# A helical minibinder against ribosomal protein uL23

The binder covered a largely hydrophobic surface of large ribosomal subunit protein uL23 from Polaromonas sp., where a short strand and its adjoining loops meet two helices, with charged residues at the margins.

Target sequence: MSAVNSKTKFDEGRLMQVLVAPIVSEKATMIADKTNAVTFKVLQDATKFEIKAAVQLMFKVDVQSVAVLNIKGKTKRFGKSVGRRDNIRKAYVTLKPGQELNLGGESA

Starting binder, 83 residues: SAAEERERRLYAARKRLILDSARSPELTRADLERELAALARRFGMSAKRERAFLGFFLIKVKLYRERFARQAAEHGGGHHHHQ

A model of the two together, with the target as the first chain:
Amino acid sequence: MSAVNSKTKFDEGRLMQVLVAPIVSEKATMIADKTNAVTFKVLQDATKFEIKAAVQLMFKVDVQSVAVLNIKGKTKRFGKSVGRRDNIRKAYVTLKPGQELNLGGESA
Amino acid sequence: SAAEERERRLYAARKRLILDSARSPELTRADLERELAALARRFGMSAKRERAFLGFFLIKVKLYRERFARQAAEHGGGHHHHQ
């Protein structure tokens, strides 16, 4: 069941959208220091495989693993829509040793 | 809530800025930094959050520019006027 090397055709447009924004917080910095993992907000329907491919595409790095977490927000009622803006999906992307992302320092 | 609505508007504004910037390859890095700073001020982004997004933003703009250029080359075959 773990051999999910689907020959997913490289849909560049989809992968470019999967990563919504980097998450920068004191917790994210501590995680990066401890585990060489970068934290991203991702699309609600993004899979671990899409997230890994997206990071490798965008940053040209090797990804060791991806962990995803759905953070439930408070239930909101906007008429009949529930859950549309409630959840935040985070990805913790662990890079292989010696890999790093160039966020916020690209002047070199 | 108001905070959630601001984040949705910020997301949409960032996405629009990325695409508009990619459509204008003559814009320099300094131009792009200035546009992002203006957006960050408009939405009250902290300086730390803005710096973190800057790298992400520049990479996205570069990728979309490359995609648009590749699509143009596949479509037009270099210097041919085909329409």

All structures and outcomes here were computed, not measured, and each effect came from comparing predicted complexes.

At the start, the binder's helix 3 ran from the target's V24, past its V20–P22 strand and M58, to its M16 and E12. Helix 1 met the strand through the binder's Y11 and reached toward the target's K76 and R85. Each variant was built on the best design so far and judged against it.

## Along helix 3

H75N was flagged as probably making no difference to predicted affinity. Neither histidine nor asparagine at this far end of the binder's helix 3 held a steady contact with the target. An unfavorable approach between the binder's R8 and the target's R85, both positive, disappeared without apparent benefit. The mutation was not kept.

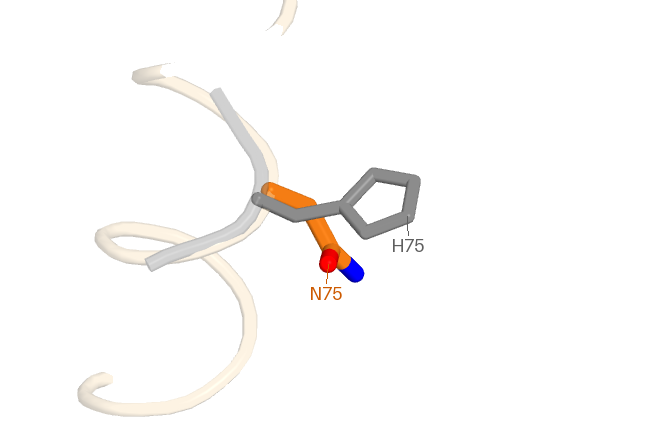
H75N, with no target residue near enough to draw; close-ups show the old side chain in gray, the new one in orange and target residues in blue. The close-ups each come from a single predicted structure, whose polar contacts are dashed; the description keeps to bonds found in a majority of the models.

F53Y and E74A together made predicted binding stronger, and both were carried forward. The binder's Y53 rested against the target's A21 as the phenylalanine had, keeping the ring and adding a hydroxyl. Position 74 stayed clear of the target before and after. Elsewhere, the binder's E4 gained a salt bridge to the target's R85, which may have helped, but neither mutation could be credited alone.

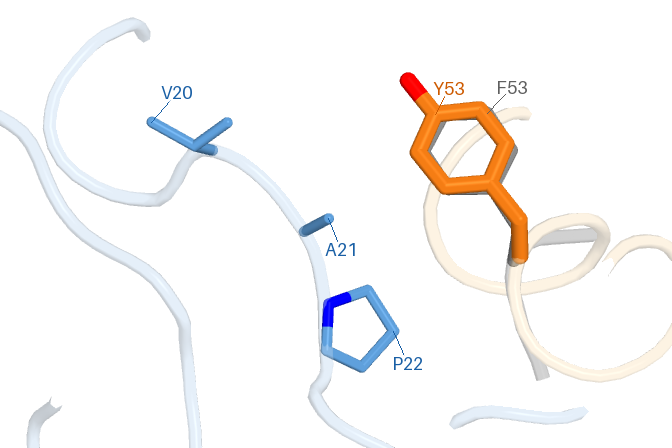
F53Y beside the target's V20, A21 and P22.

Given R67Y, the model expected essentially unaltered binding. The binder's arginine had formed a salt bridge with the target's E12 and leaned on M16, whereas tyrosine lay against E12, G13 and M16. The bridge from the binder's E4 to the target's R85 was also lost. Broader contact from the ring may have offset the lost charge pairing. R67 stayed.

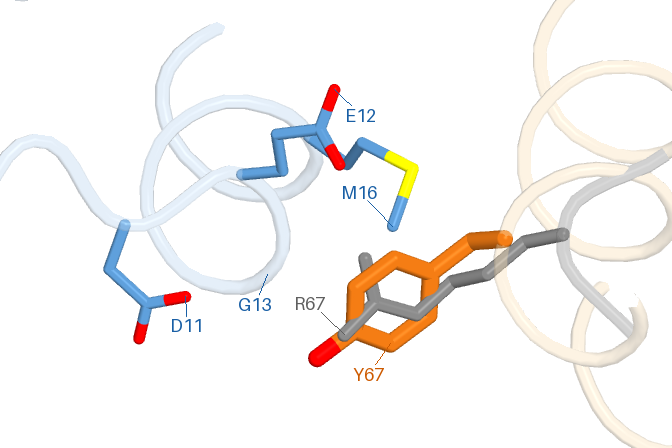
R67Y with the target's D11, E12, G13 and M16.

## The flanks of the interface

E5R was expected to weaken the complex and was dropped. Neither residue at this position in the binder's helix 1 engaged the target. The binder's R14 gained a hydrogen bond to the backbone of the target's V20, while its A52 lost contact with the target's V24. Reversing a charge may have nudged the helices, but no direct contact explained the loss.

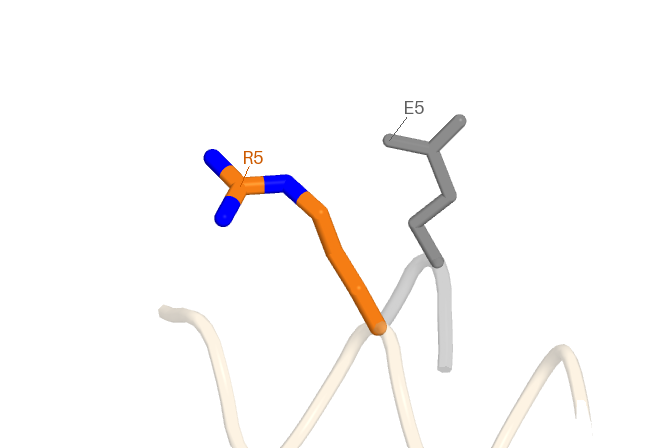
E5R, with no target residue close enough to be drawn.

The variant with R29K and L63F was a weaker predicted binder than the best design so far. In the binder's helix 2, K29 grazed the target's G105, where arginine had made no lasting contact. In helix 3, L63 had sat against the target's M58, but phenylalanine met E12, M16 and L57 instead. The binder's R67 also lost the target's M16, and its E4 lost the bridge to R85. The bulkier ring may have fitted poorly beside M58, though the effects could not be separated. Neither mutation was kept.

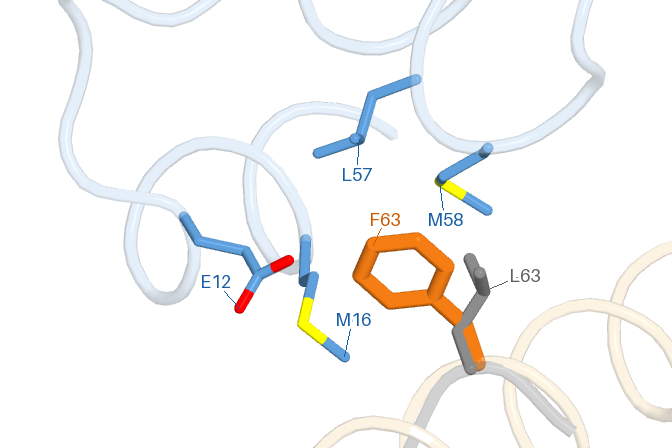
L63F among the target's E12, M16, L57 and M58.

R29T alone was judged detrimental to predicted binding and was discarded. Like the arginine, the binder's new threonine had no stable contact with the target. The binder's Y53 picked up the target's P22, while its A52 lost V24. Any effect was presumably indirect, perhaps through the shape of helix 2. This also warned against blaming L63F alone for the previous result.

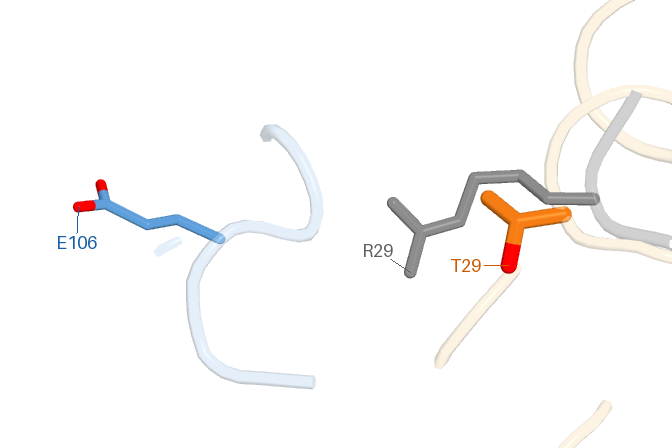
R29T near the target's E106.

E4D was flagged as a possible gain in predicted affinity and entered the best design so far. The binder's glutamate had touched the target's R85 and formed a salt bridge with it. Aspartate kept both interactions and also met the target's D86, hydrogen bonding to its backbone while bringing two negative charges close. The new contacts were thus a mixed blessing, and a shorter side chain may simply have fitted this edge better.

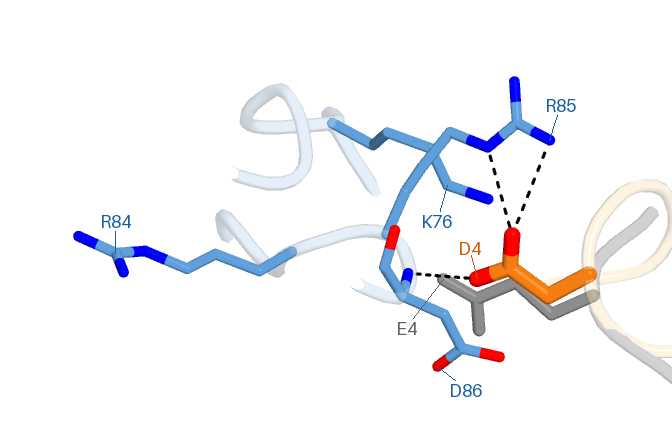
E4D with the target's K76, R84, R85 and D86.

## The central patch and its rim

Y53F with K60F made predicted binding far weaker, and both were rejected. The model could no longer place the binder reliably, so no new contacts could be read. Previously, the binder's Y53 had touched the target's A21, while its K60 lay along M58 and donated hydrogen bonds to the backbone of M16 and L19. A phenylalanine side chain cannot donate such bonds. Since the starting design had docked with F53, K60F was the likelier cause, although it was not tested alone.

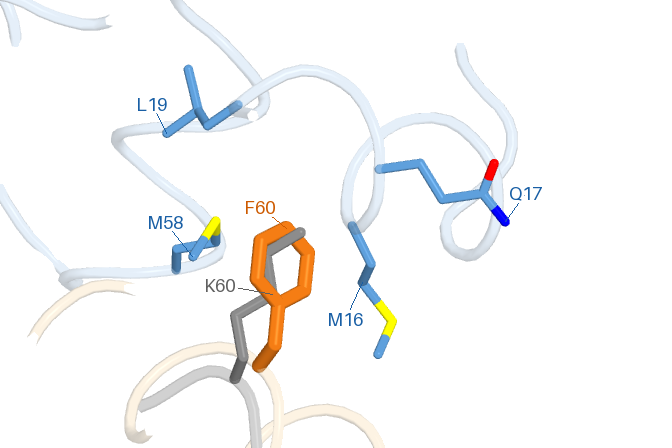
K60F laid onto the earlier design's pose, with the target's M16, Q17, L19 and M58.

Given A3W and Y11W, the model expected diminished binding, and neither was retained. The binder's A3 had brushed the target's R85, but tryptophan there found no steady partner. The binder's W11 kept the tyrosine's contact with the target's V20 and added A21, while its D4 lost all its interactions with the target's D86. The larger rings may have displaced the start of helix 1, with either mutation possibly responsible.

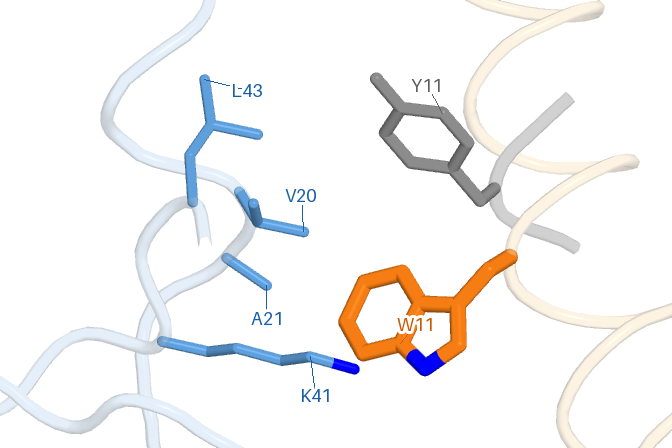
Y11W beside the target's V20, A21, K41 and L43.

D4A with R23H was expected to leave the complex about as strong, and the pair was not adopted. Alanine at the binder's position 4 only skimmed the target's R85 and D86, giving up the salt bridge and hydrogen bond along with the charge repulsion. Position 23, also in helix 1, remained out of contact. Unless R23H compensated, the aspartate's polar contacts were apparently worth little overall, consistent with shortness mattering more than charge here.

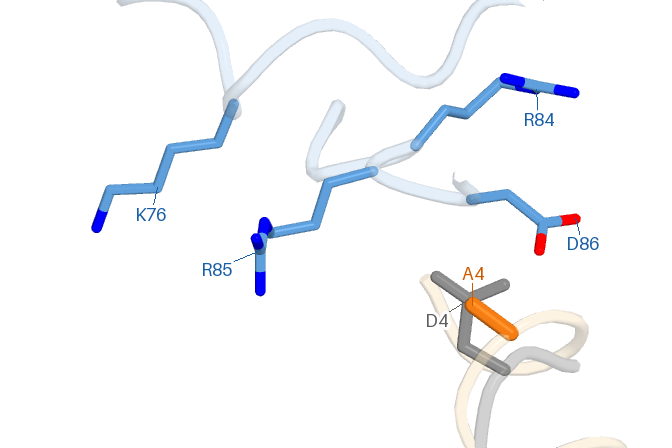
D4A with the target's K76, R84, R85 and D86.

The variant with R29Y and Y64N was a far weaker predicted binder than the best design so far and was set aside. The binder's position 29 again had no firm hold on the target. Its N64 still touched the target's M16, but its R67 lost M16 and its A52 lost V24. A small polar amide probably covers methionine less well than an aromatic ring does. However, replacing R29 had already hurt on its own, so both mutations may have contributed.

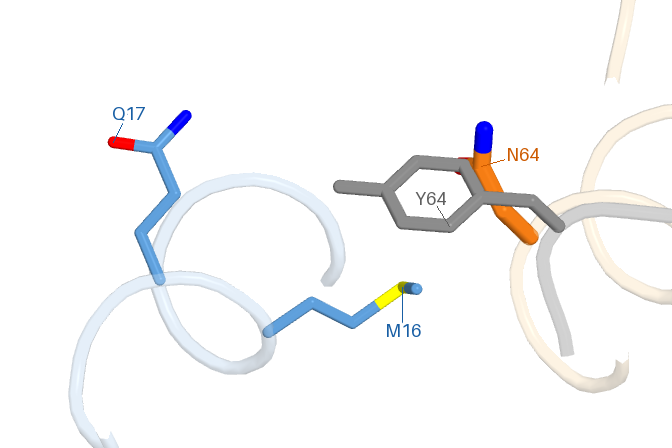
Y64N next to the target's M16 and Q17.

R67Y, tried again now that the binder carried D4, was judged inconsequential for predicted binding. Tyrosine once more exchanged the salt bridge with the target's E12 for contact along E12, G13 and M16. This part of the target seemed to accept either a charge partner or a broad ring. The arginine remained.

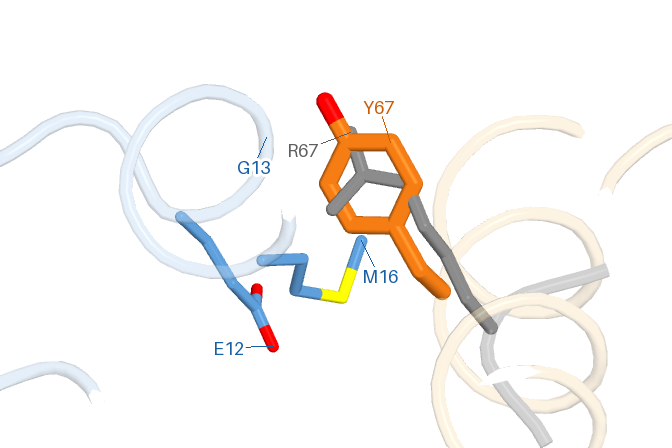
R67Y against the target's E12, G13 and M16.

K60R was flagged as a possible loss of predicted affinity and was not kept. Like lysine, the binder's arginine hydrogen bonded to the backbone of the target's M16 and L19 and lay against M58, so the contacts alone did not explain the result. Lysine's compact ammonium group may fit among those backbone carbonyls better than a broad, flat guanidinium. Even a substitution that preserves charge can carry a cost.

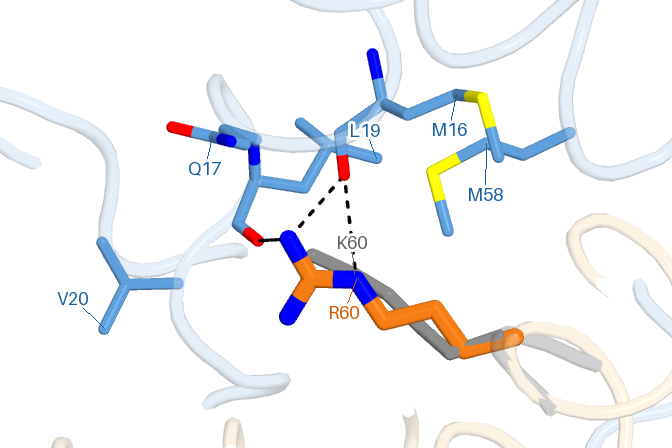
K60R with the target's M16, Q17, L19, V20 and M58.

F56A with K60M made predicted binding much weaker, and both were discarded. No trustworthy docked arrangement emerged. The binder's F56 had nestled among the target's L19, V20, A21, P22, F40, M58 and F59, a hydrophobic hollow that alanine would leave mostly empty. Methionine at the binder's position 60 resembles lysine's hydrocarbon stem but lacks the charged tip that bonded to the target's backbone. Either loss could plausibly have been severe.

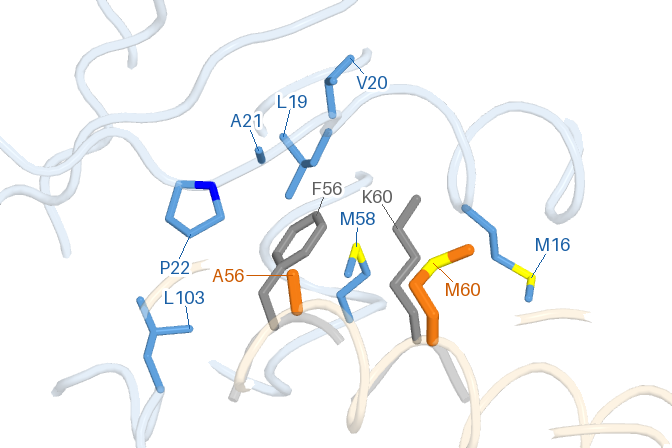
F56A and K60M laid onto the earlier design's pose, with the target's M16, L19, V20, A21, P22, M58 and L103.

## Around the target's strand and V24

Given R14F, the model expected improved binding, and the mutation was carried forward. In the binder's helix 1, arginine had only brushed the target's A21, whereas phenylalanine settled against it. The binder's Y11 also gained the target's A21 and K41, and its R49 gained V24, while its D4 drew away from the target's R85 and D86. A nonpolar ring probably suited this hydrophobic strand better than a charged group, enough to outweigh the losses at the edge.

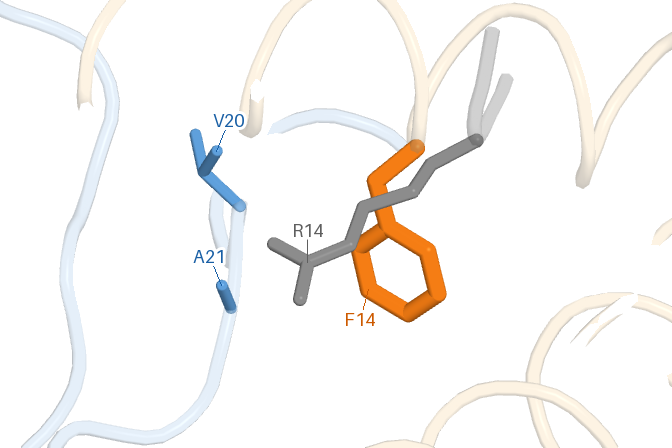
R14F beside the target's V20 and A21.

D4A, this time alone, was expected to leave the strength of the complex unchanged. With F14 in place, the binder's D4 no longer held the target steadily, and neither did alanine. There was apparently little left to lose at this position, and D4 stayed.

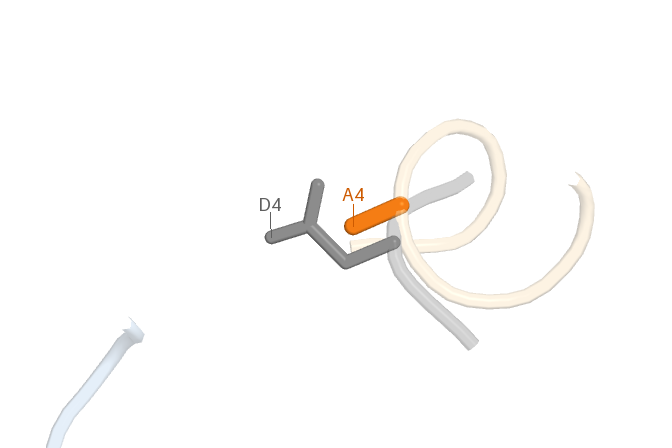
D4A, with no target residue near enough to appear.

The variant with Y53R and R67N was a far weaker predicted binder than the best design so far, and neither mutation survived. The binder's Y53 had by now covered the target's A21 and P22, but arginine reached only P22, which the binder's A52 lost. The binder's N67 kept the target's M16 but not the salt bridge to E12. A new backbone hydrogen bond between the binder's G55 and the target's L103 did not make up the difference. Charge may have suited the nonpolar strand poorly, and asparagine offered neither arginine's charge nor tyrosine's breadth, but their shares of the loss were unknown.

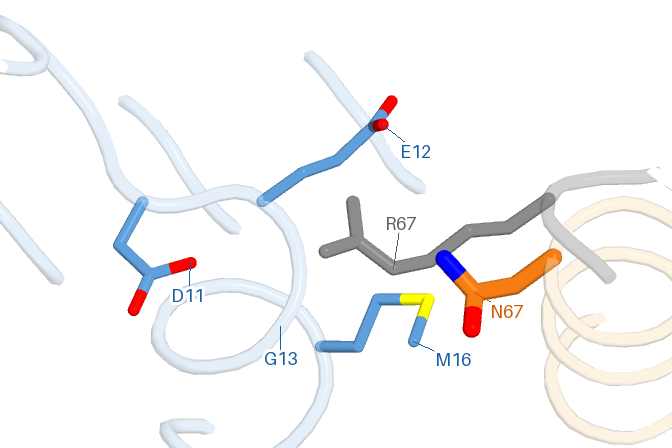
R67N with the target's D11, E12, G13 and M16.

K48A was judged inconsequential for predicted binding and was not adopted. The binder's lysine had leaned on the target's V24 and hydrogen bonded to its T29, while alanine only grazed V24. These contacts lay at the rim, where water probably competes well for hydrogen bonds, which could explain why losing them cost so little.

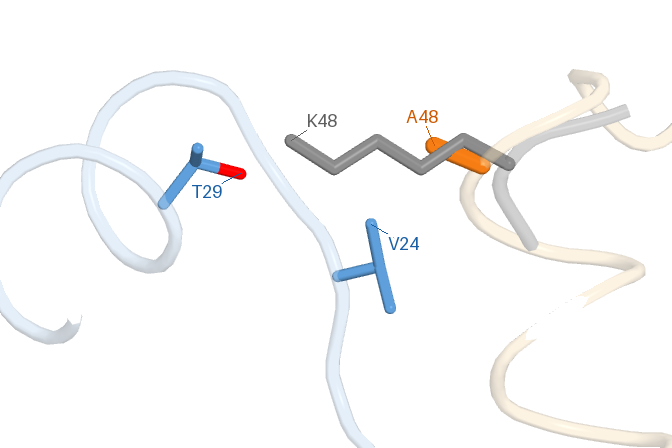
K48A near the target's V24 and T29.

## What this target wants from a binder

The best design overall carried E4D, R14F, F53Y and E74A. Its predicted binding was far better than that of the start, and its interface was modelled with confidence.

Final binder: SAADERERRLYAAFKRLILDSARSPELTRADLERELAALARRFGMSAKRERAYLGFFLIKVKLYRERFARQAAAHGGGHHHHQ

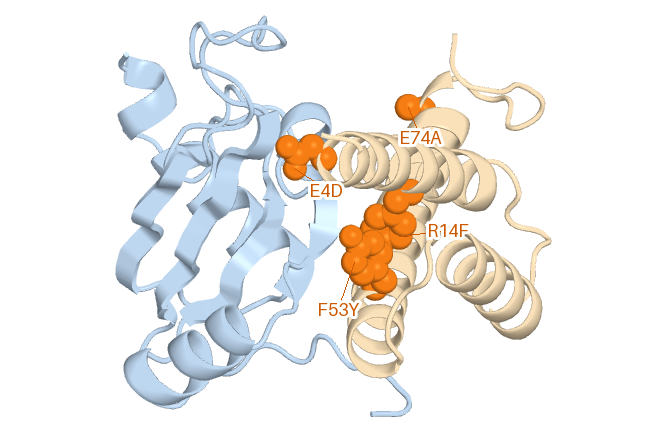
The final complex, with the target in pale blue, the binder in pale orange and side chains that differ from the start as orange spheres.

The predictions favor a hydrophobic center on helix 3, with the binder's F56 in the hollow between the target's L19–P22, F40 and M58, and its I59 and L63 against M58. Beside them, the binder's position 60 appears to need lysine to reach the backbone of the target's M16 and L19, since even arginine fared worse. They also favor aromatic cover for the target's strand, from the binder's Y11, F14 and Y53, and for its M16, from the binder's Y64. Among these rings, only F14 was supported by a single mutation.

The rim looks more forgiving. The binder's position 67 accepted arginine or tyrosine opposite the target's E12, position 48 tolerated alanine, and position 4 did as well with alanine as with aspartate.

The predictions argue against shrinking F56 or Y64, putting charge at position 53, shortening R67 to asparagine, or adding bulk at positions 3, 11 and 63, though all these warnings come from paired mutations. They also favor leaving the binder's E5 and R29 alone, because changes there weakened predicted binding even though neither residue steadily touched the target.